# Side chains of a minibinder against Csm2

The target was the CRISPR system Cms protein Csm2 from Thermonema.

Target sequence: MASYKNTQNSSKGGNKKPPLKLPSGPIDQWKEEALIECSEELAKRSKDVKTNQLRNFFSAVLRIKTDFAASGKYEDVHLALLMLKPKLAYAAGRNEDVGNFADDMREVVEATLKAGNEEGLKRFFLFVESVVAYHKCYGSDN

Starting minibinder: MTRLERFEKALDAGDLEGLMDVLRDYMAGYRASGGSDERLYRILRMLVRELFEIAEALAPKLTPEERAELERQRREIRAIEEEAERLHRAN

A model of the two together, with the target as the first chain:
């Protein structure tokens, strides 16, 4: 399960979008404006993905934020952050429409893991919250 | 290799038994604390929840032999959960 892969080559057909363009490097090195702009673009690209298809992912992010607020230590939530990757894979496995979002968001999780610090987590939370906010503007569900 | 590096490697490989090895390691640390380490307890609760979700996601696609192994793994995760809860309540 942990190794969900795309098995289609582009020449054989498929619905895969190009990867979301993200800044290089750990998320704590991204410019704040680029972070917000990327979150808006992810929401636009994902306007047809319904929020309930990602409920487990968003709930997990909120739990990480709550736990981090209580302890203040990155190390205390590092494992929960890693677990976001399989949650995205599971969401994509249940609904193909989620696949592009899951791939793009996984890259953001990886940039957060590369930062490995409190600042990176705060930026990750800002990114996810911005995606949700923009999705309410662009998306087709409530 | 660190506990976190082992966890990430097992996760990338889709290796539920490897993930459970890390859970066992965290539980051993919690047991050594006598159940007083709230940080380890929170980590254990989170890991148990997540590993049950992984197990549920795997089950529909398994052969009978693989499903029998998954049931053994689920029983062990539950046993660890129950032991952690008992230790926590005793503190």
């Amino acid at each position: 399960m942990a190794s969900y892969k795309n098995t289609q080559n582009s020449s054989k057909g498929g619905n895969k979008k190009p990867p979301l363009k993200l800044p290089s490097g750990p998320i704590d090195q991204w410019k704040e404006e680029a972070l917000i702009e990327c979150s808006e673009e992810l929401a636009k690209r994902s306007k047809d993905v319904k929020t309930n298809q990602l409920r487990n992912f968003f709930s997990a992010v909120l739990r990480i934020k709550t736990d981090f607020a209580a302890s203040g230590k990155y190390e205390d939530v590092h494992l929960a952050l890693l677990m976001l990757k399989p949650k995205l894979a599971y969401a994509a496995g249940r609904n193909e429409d989620v696949g592009n979002f899951a791939d793009d968001m996984r890259e953001v999780v990886e940039a957060t893991l590369k930062a490995g610090n409190e600042e990176g987590l705060k930026r990750f939370f800002l990114f996810v919250e911005s995606v949700v906010a923009y999705h309410k503007c662009y998306g087709s569900d409530n | 290799m660190t506990r976190l590096e082992r966890f990430e490697k097992a996760l990338d490989a889709g290796d539920l038994e490897g993930l459970m090895d890390v859970l066992r390691d965290y539980m051993a640390g919690y047991r050594a604390s006598g159940g007083s380490d709230e940080r380890l307890y929170r980590i254990l609760r989170m890991l148990v929840r997540e590993l049950f979700e992984i197990a549920e996601a795997l089950a529909p696609k398994l052969t009978p032999e693989e499903r029998a192994e998954l049931e053994r793994q689920r029983r062990e995760i539950r046993a660890i959960e129950e032991e952690a809860e008992r230790l926590h309540r005793a503190n």

All structures and outcomes here are computed predictions, with no measurement of affinity behind them.

## The binder's first and third helices

Candidate 1 carried E8D, in helix 1. The starting design could not be placed reliably on Csm2, so neither E8 nor any other residue had an assignable partner. The candidate ranked about the same and was set aside. Shortening the side chain while keeping its charge left the placement uncertain.

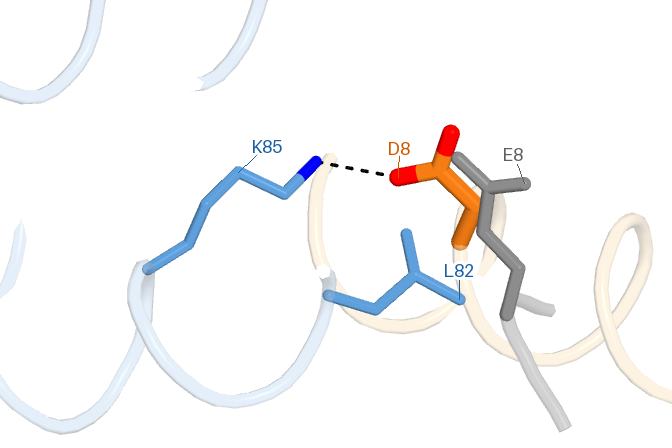
E8D near target L82 and K85, with the old side chain in gray, the new one in orange and target residues in blue. Throughout, dashed lines are the polar contacts of just the one model drawn; some don't hold up in repeat predictions, and the text doesn't count them.

Candidate 2, F7Y+L47N, added polar groups at two hydrophobic positions of the starting design, in helices 1 and 3, neither with known contacts. It ranked worse. No trustworthy complex emerged, and the effects of the two substitutions could not be separated.

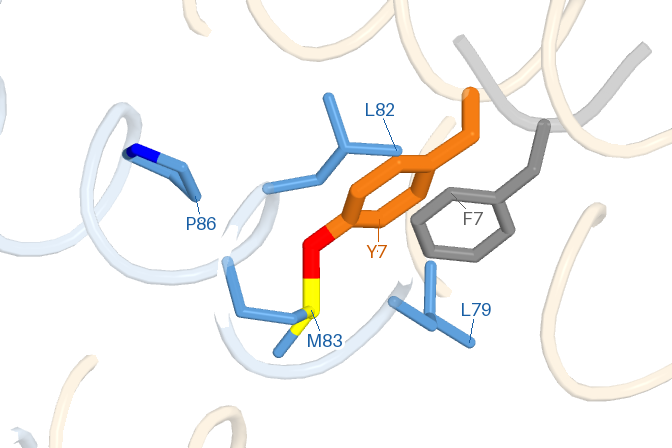
F7Y with target L79, L82, M83 and P86.

In candidate 3, R42V+E50W replaced two charged residues of helix 3, also without defined partners, with a small branched side chain and a large aromatic one. The pair underperformed in silico. The binder still had no settled position, so no contact explained the decline.

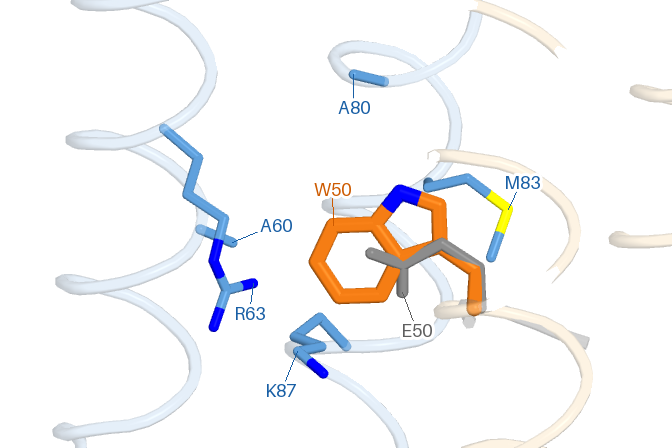
E50W with target R63, M83 and K87.

Candidate 4 combined E50M+I54Q, making one position of helix 3 hydrophobic and another, a turn away, polar. Neither old residue had an established contact. This design ranked lower than the start, and its docking remained too doubtful to interpret.

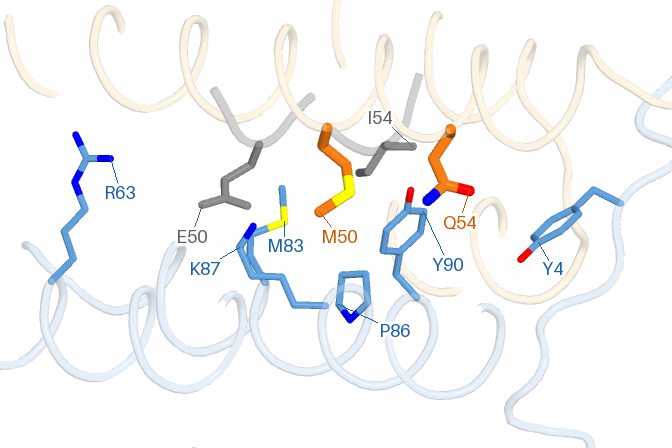
E50M+I54Q with target R63, M83, P86, K87 and Y90.

Candidate 5 reversed the charge of the same unplaced glutamate with E50K alone. The modelled interaction got weaker. Although the lysine's surroundings were unresolved, the result suggested that an acid suited position 50 better than a base.

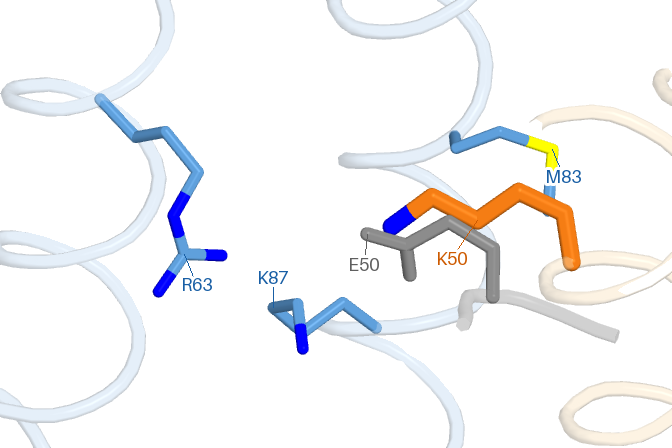
E50K with target R63, M83 and K87.

With E53N, candidate 6 exchanged another acid of helix 3, its partners likewise unknown, for a shorter, neutral amide. It ranked worse than the starting design. The lost charge may have mattered, but there was no dependable structure to show how.

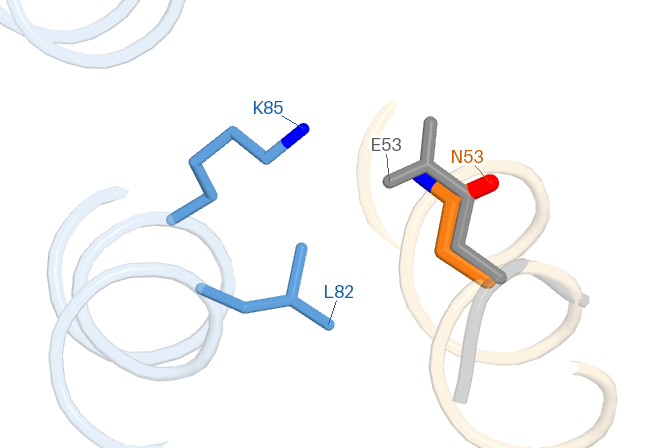
E53N with target L82 and K85, the earlier binder superimposed on the candidate's pose.

## The loop after helix 1 and the length of helix 3

Candidate 7, G14Y+I43L, put an aromatic ring in the loop after helix 1 and moved a side-chain branch in helix 3. Neither G14 nor I43 had identifiable contacts. The ranking was essentially unchanged, and the starting design remained the best so far. This model did offer contacts, with Y14 against target L79 and M83 and L43 against target A92, but they brought no clear predicted advantage.

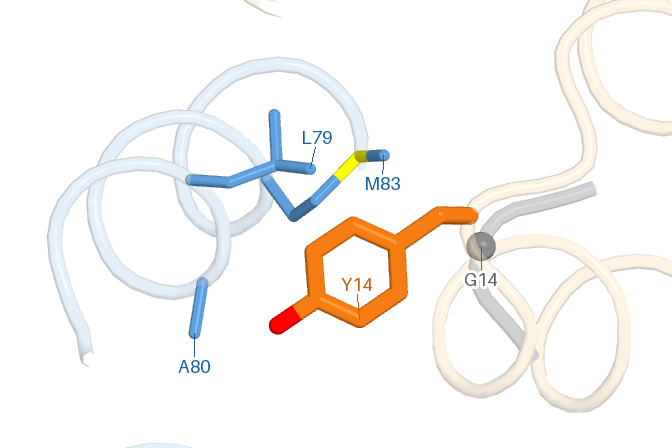
G14Y with target L79, A80 and M83, the earlier binder superimposed on the candidate's pose.

Candidate 8 carried E50M by itself, replacing the still unplaced glutamate with an uncharged chain of similar length. It underperformed in silico and gave no credible docking arrangement. Together with E50K, it pointed to a preference for negative charge here.

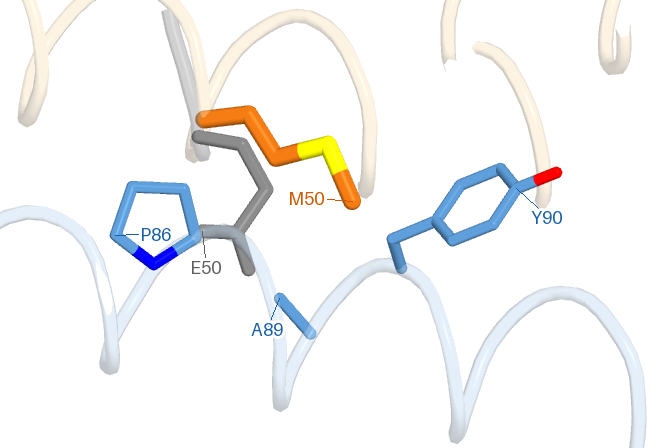
E50M with target P86, A89 and Y90, the earlier binder superimposed on the candidate's pose.

In candidate 9, A57M lengthened a small residue, with no known partner, near the end of helix 3. The design ranked better and became the best so far. The binder now had a defined position, with M57 resting against target Y90. Methionine is flexible and its sulfur associates well with aromatic rings, so it probably supplied a foothold that alanine was too short to provide.

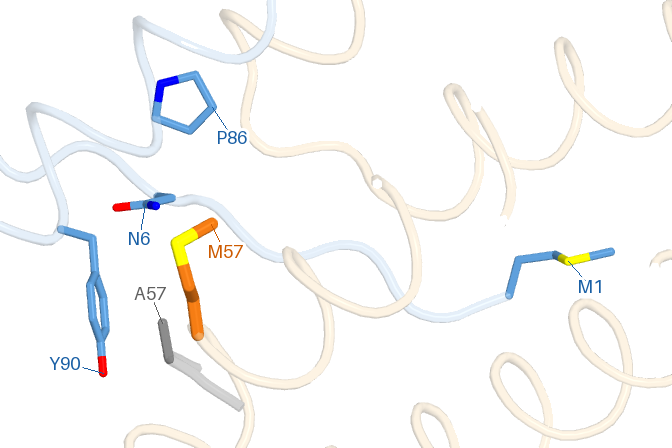
A57M with target P86 and Y90.

## Around the target's L79, L82 and Y90

Candidate 10 added E8F+L62W to the A57M design. Binder E8 had lain against target L82 and formed a salt bridge with K85, while also sitting near the like-charged E110 of the target. Binder L62, in a loop, had made no consistent contact. The candidate ranked far worse, and its placement became unreliable. Losing the salt bridge was one plausible cause, though either bulky ring might also have been hard to accommodate.

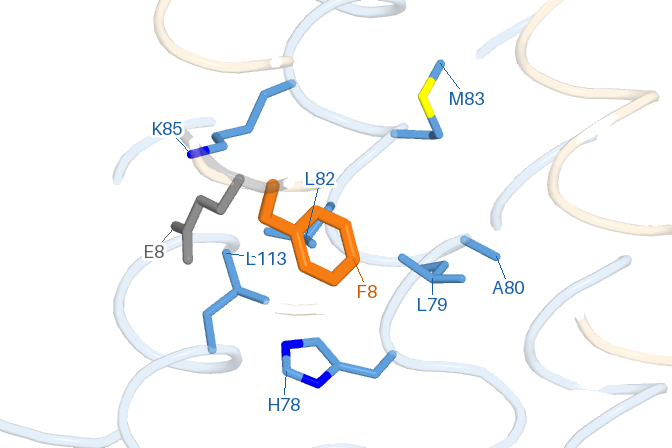
E8F with target L82, K85 and neighbouring residues, the candidate superimposed on the earlier design's pose.

Candidate 11 introduced L4A+I43L. In helix 1, L4 had leaned on target H78 and L79, whereas I43 in helix 3 had only grazed L79. The pair outperformed the best design so far in silico, and both substitutions were carried forward alongside A57M. A4 merely brushed target H78, L79 and L82, while L43 made fuller contact with L79. Elsewhere, binder E50 gained a salt bridge with target R63. Less bulk on one helix and a different shape on the other may have let the binder settle more comfortably around L79. Neither substitution could take the credit alone, and I43L had made no apparent difference when paired with G14Y.

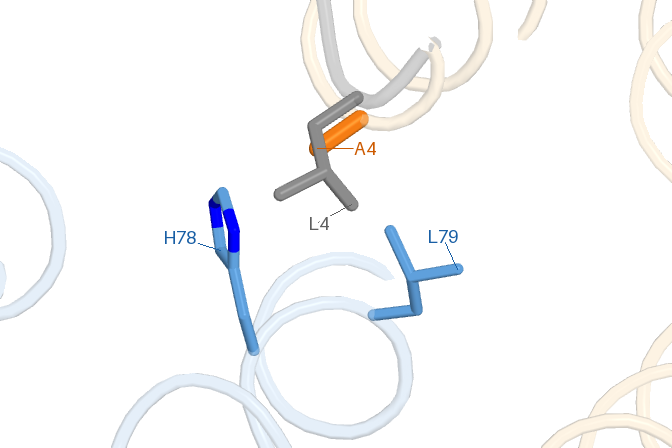
L4A with target H78 and L79.

Candidate 12 applied M57A, cutting back the side chain that lay against target Y90. The modelled interaction got much weaker. The binder lost its defined position even with A4 and L43 present, which supported the idea that the methionine acted as an anchor.

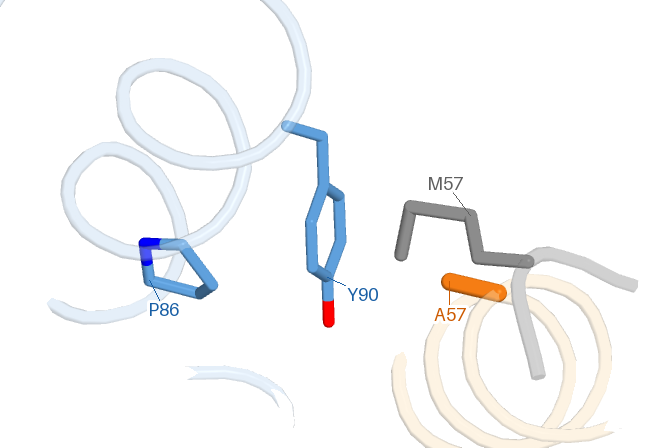
M57A with target P86 and Y90.

## Side chains facing the target's M83 and K87

Candidate 13 carried F7K, at a position in helix 1 where phenylalanine had covered target L79 and M83. It ranked far lower. The complex could no longer be modelled with confidence, probably because a charged amine is costly to bury against nonpolar side chains and cannot replace a ring's broad contact surface. The earlier decline with F7Y+L47N was also compatible with a preference for a nonpolar residue here.

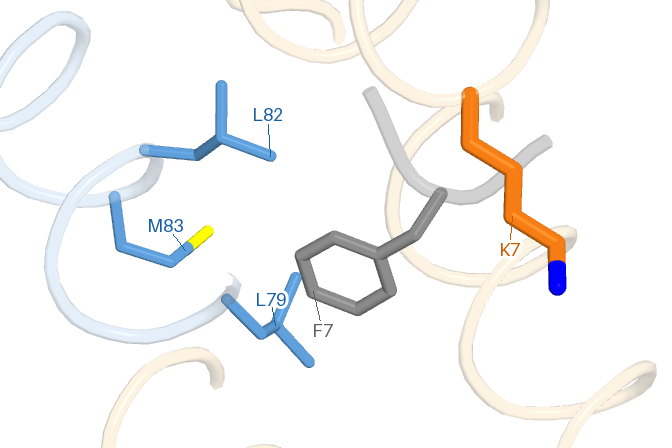
F7K with target L79, L82 and M83.

In candidate 14, E53L replaced the glutamate that formed a salt bridge with target K87. The design underperformed by a wide margin in silico, and its docking became uncertain. Leucine offers a lysine no countercharge. Since asparagine had also ranked worse at this position, polarity alone seemed insufficient, and the acid itself probably mattered.

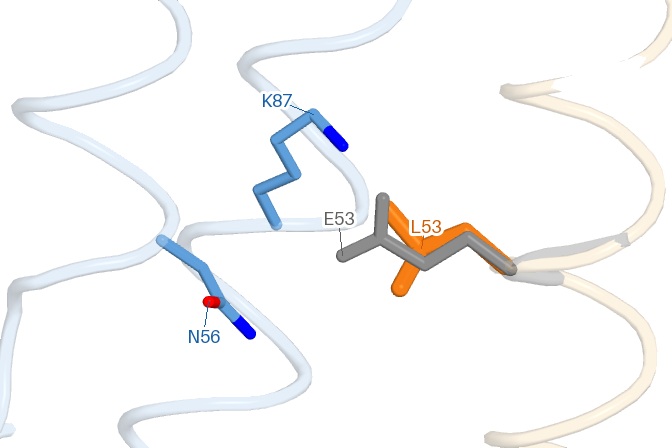
E53L with target N56 and K87, the candidate superimposed on the earlier design's pose.

Candidate 15 combined L47M+E50R. Binder L47 had rested on target L79, while E50 had bridged target R63 and K87 and lain against M83. This combination ranked much worse, leaving no reliable view of the new contacts. An arginine between two positive target residues would be expected to turn attraction into repulsion. That fitted the decline of every candidate that had removed E50, although L47M may have contributed.

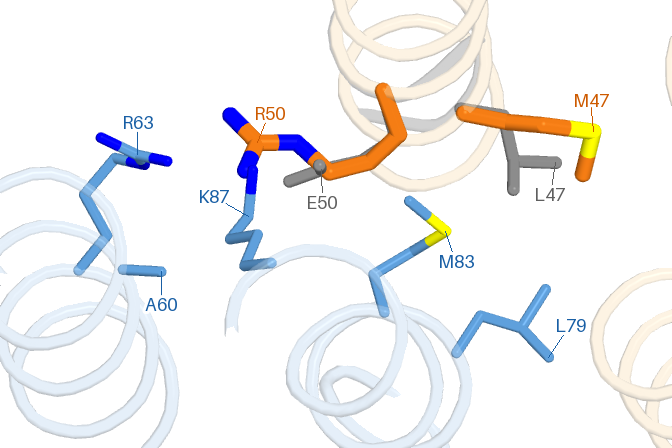
L47M+E50R with target R63, L79, M83 and K87.

Candidate 16 made the single substitution I54Y, where isoleucine had touched target M83. It ranked far higher and became the best design so far. Y54 kept the contact with M83 and extended to target P86. Binder M57 also gained contact with target K87, while binder M46 lost its contact with L79. Aromatic rings fit well against both methionine and proline, so the tyrosine probably covered this nonpolar patch more completely. The smaller, polar glutamine tried with E50M would have offered no such flat face.

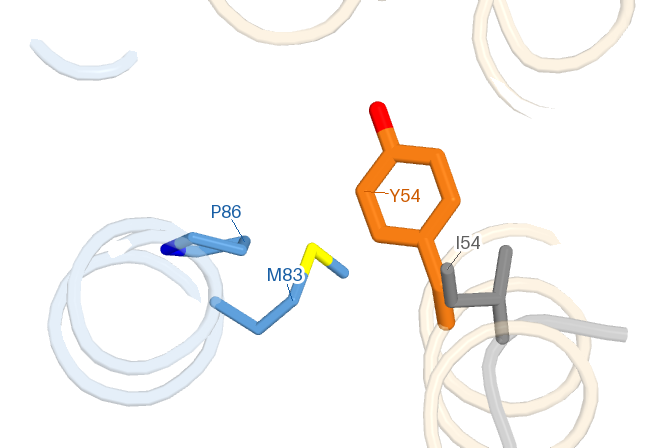
I54Y with target M83 and P86.

Candidate 17 applied E8A+M57A to the design containing Y54. Binder E8 had still touched target L82 and paired with K85, close to E110, and M57 had spanned target P86, K87 and Y90. The modelled interaction got weaker, and neither substitution was kept. A8 retained L82 but lost the salt bridge along with the like-charge pairing, and A57 touched only Y90. Either truncation could have contributed. The binder held a defined position, unlike with M57A earlier, perhaps because Y54 now shared the anchoring.

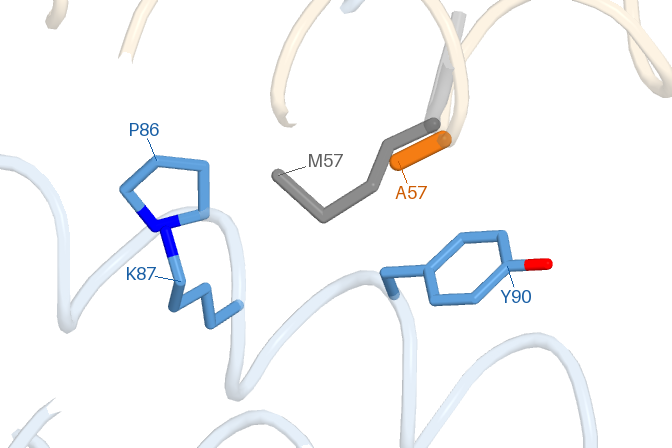
M57A with target P86, K87 and Y90.

## The assembled interface

The best design overall was candidate 16, carrying L4A+I43L+I54Y+A57M. It ranked far better than the start, and its interface was predicted with confidence.

Final sequence: MTRAERFEKALDAGDLEGLMDVLRDYMAGYRASGGSDERLYRLLRMLVRELFEYAEMLAPKLTPEERAELERQRREIRAIEEEAERLHRAN

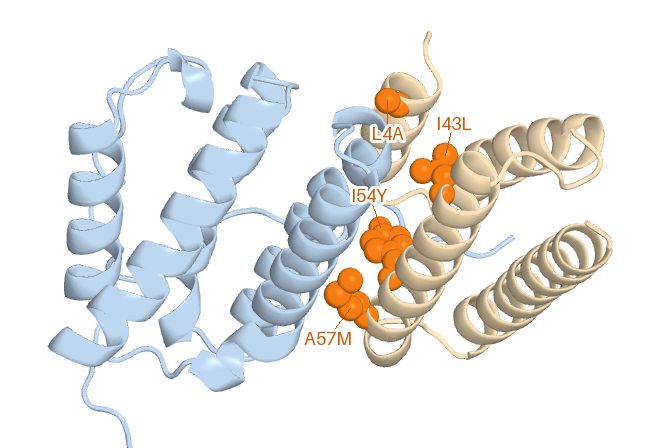
The whole final complex, with the target in pale blue, the binder in pale orange and side chains that differ from the start as orange spheres.

## What Csm2 wants from a binder

The predictions favor broad hydrophobic coverage of the target's helical surface formed by L79, L82, M83, P86 and Y90. The clearest evidence supports three binder side chains: phenylalanine at 7 over L79 and M83, tyrosine at 54 over M83 and P86, and methionine at 57 reaching P86, K87 and Y90. Binder L11, Y26, M46 and L47 extended this coverage in the final model, though none was varied alone. Alanine at 4 and leucine at 43 are favored as a pair.

Beside that surface, the predictions favor acids facing the target's basic residues. Glutamates at binder positions 50 and 53 both paired with target R63 and K87. Binder E8 and D12 paired with target K85, although the evidence for E8 was less direct and D12 was never varied. Further contacts were modelled but not tested individually: binder R39 and R49 formed salt bridges with target D76 and D67 respectively, and binder L16, L58, L62 and Q73 gathered around target Y4.

The predictions argue against placing a positive charge at binder position 7, neutralizing or reversing the charge at 50, removing the acid at 53, and shortening 57 to alanine. Added hydrophobic bulk was favored where it met the target's nonpolar and aromatic side chains, and every candidate that put it in place of one of these glutamates ranked lower.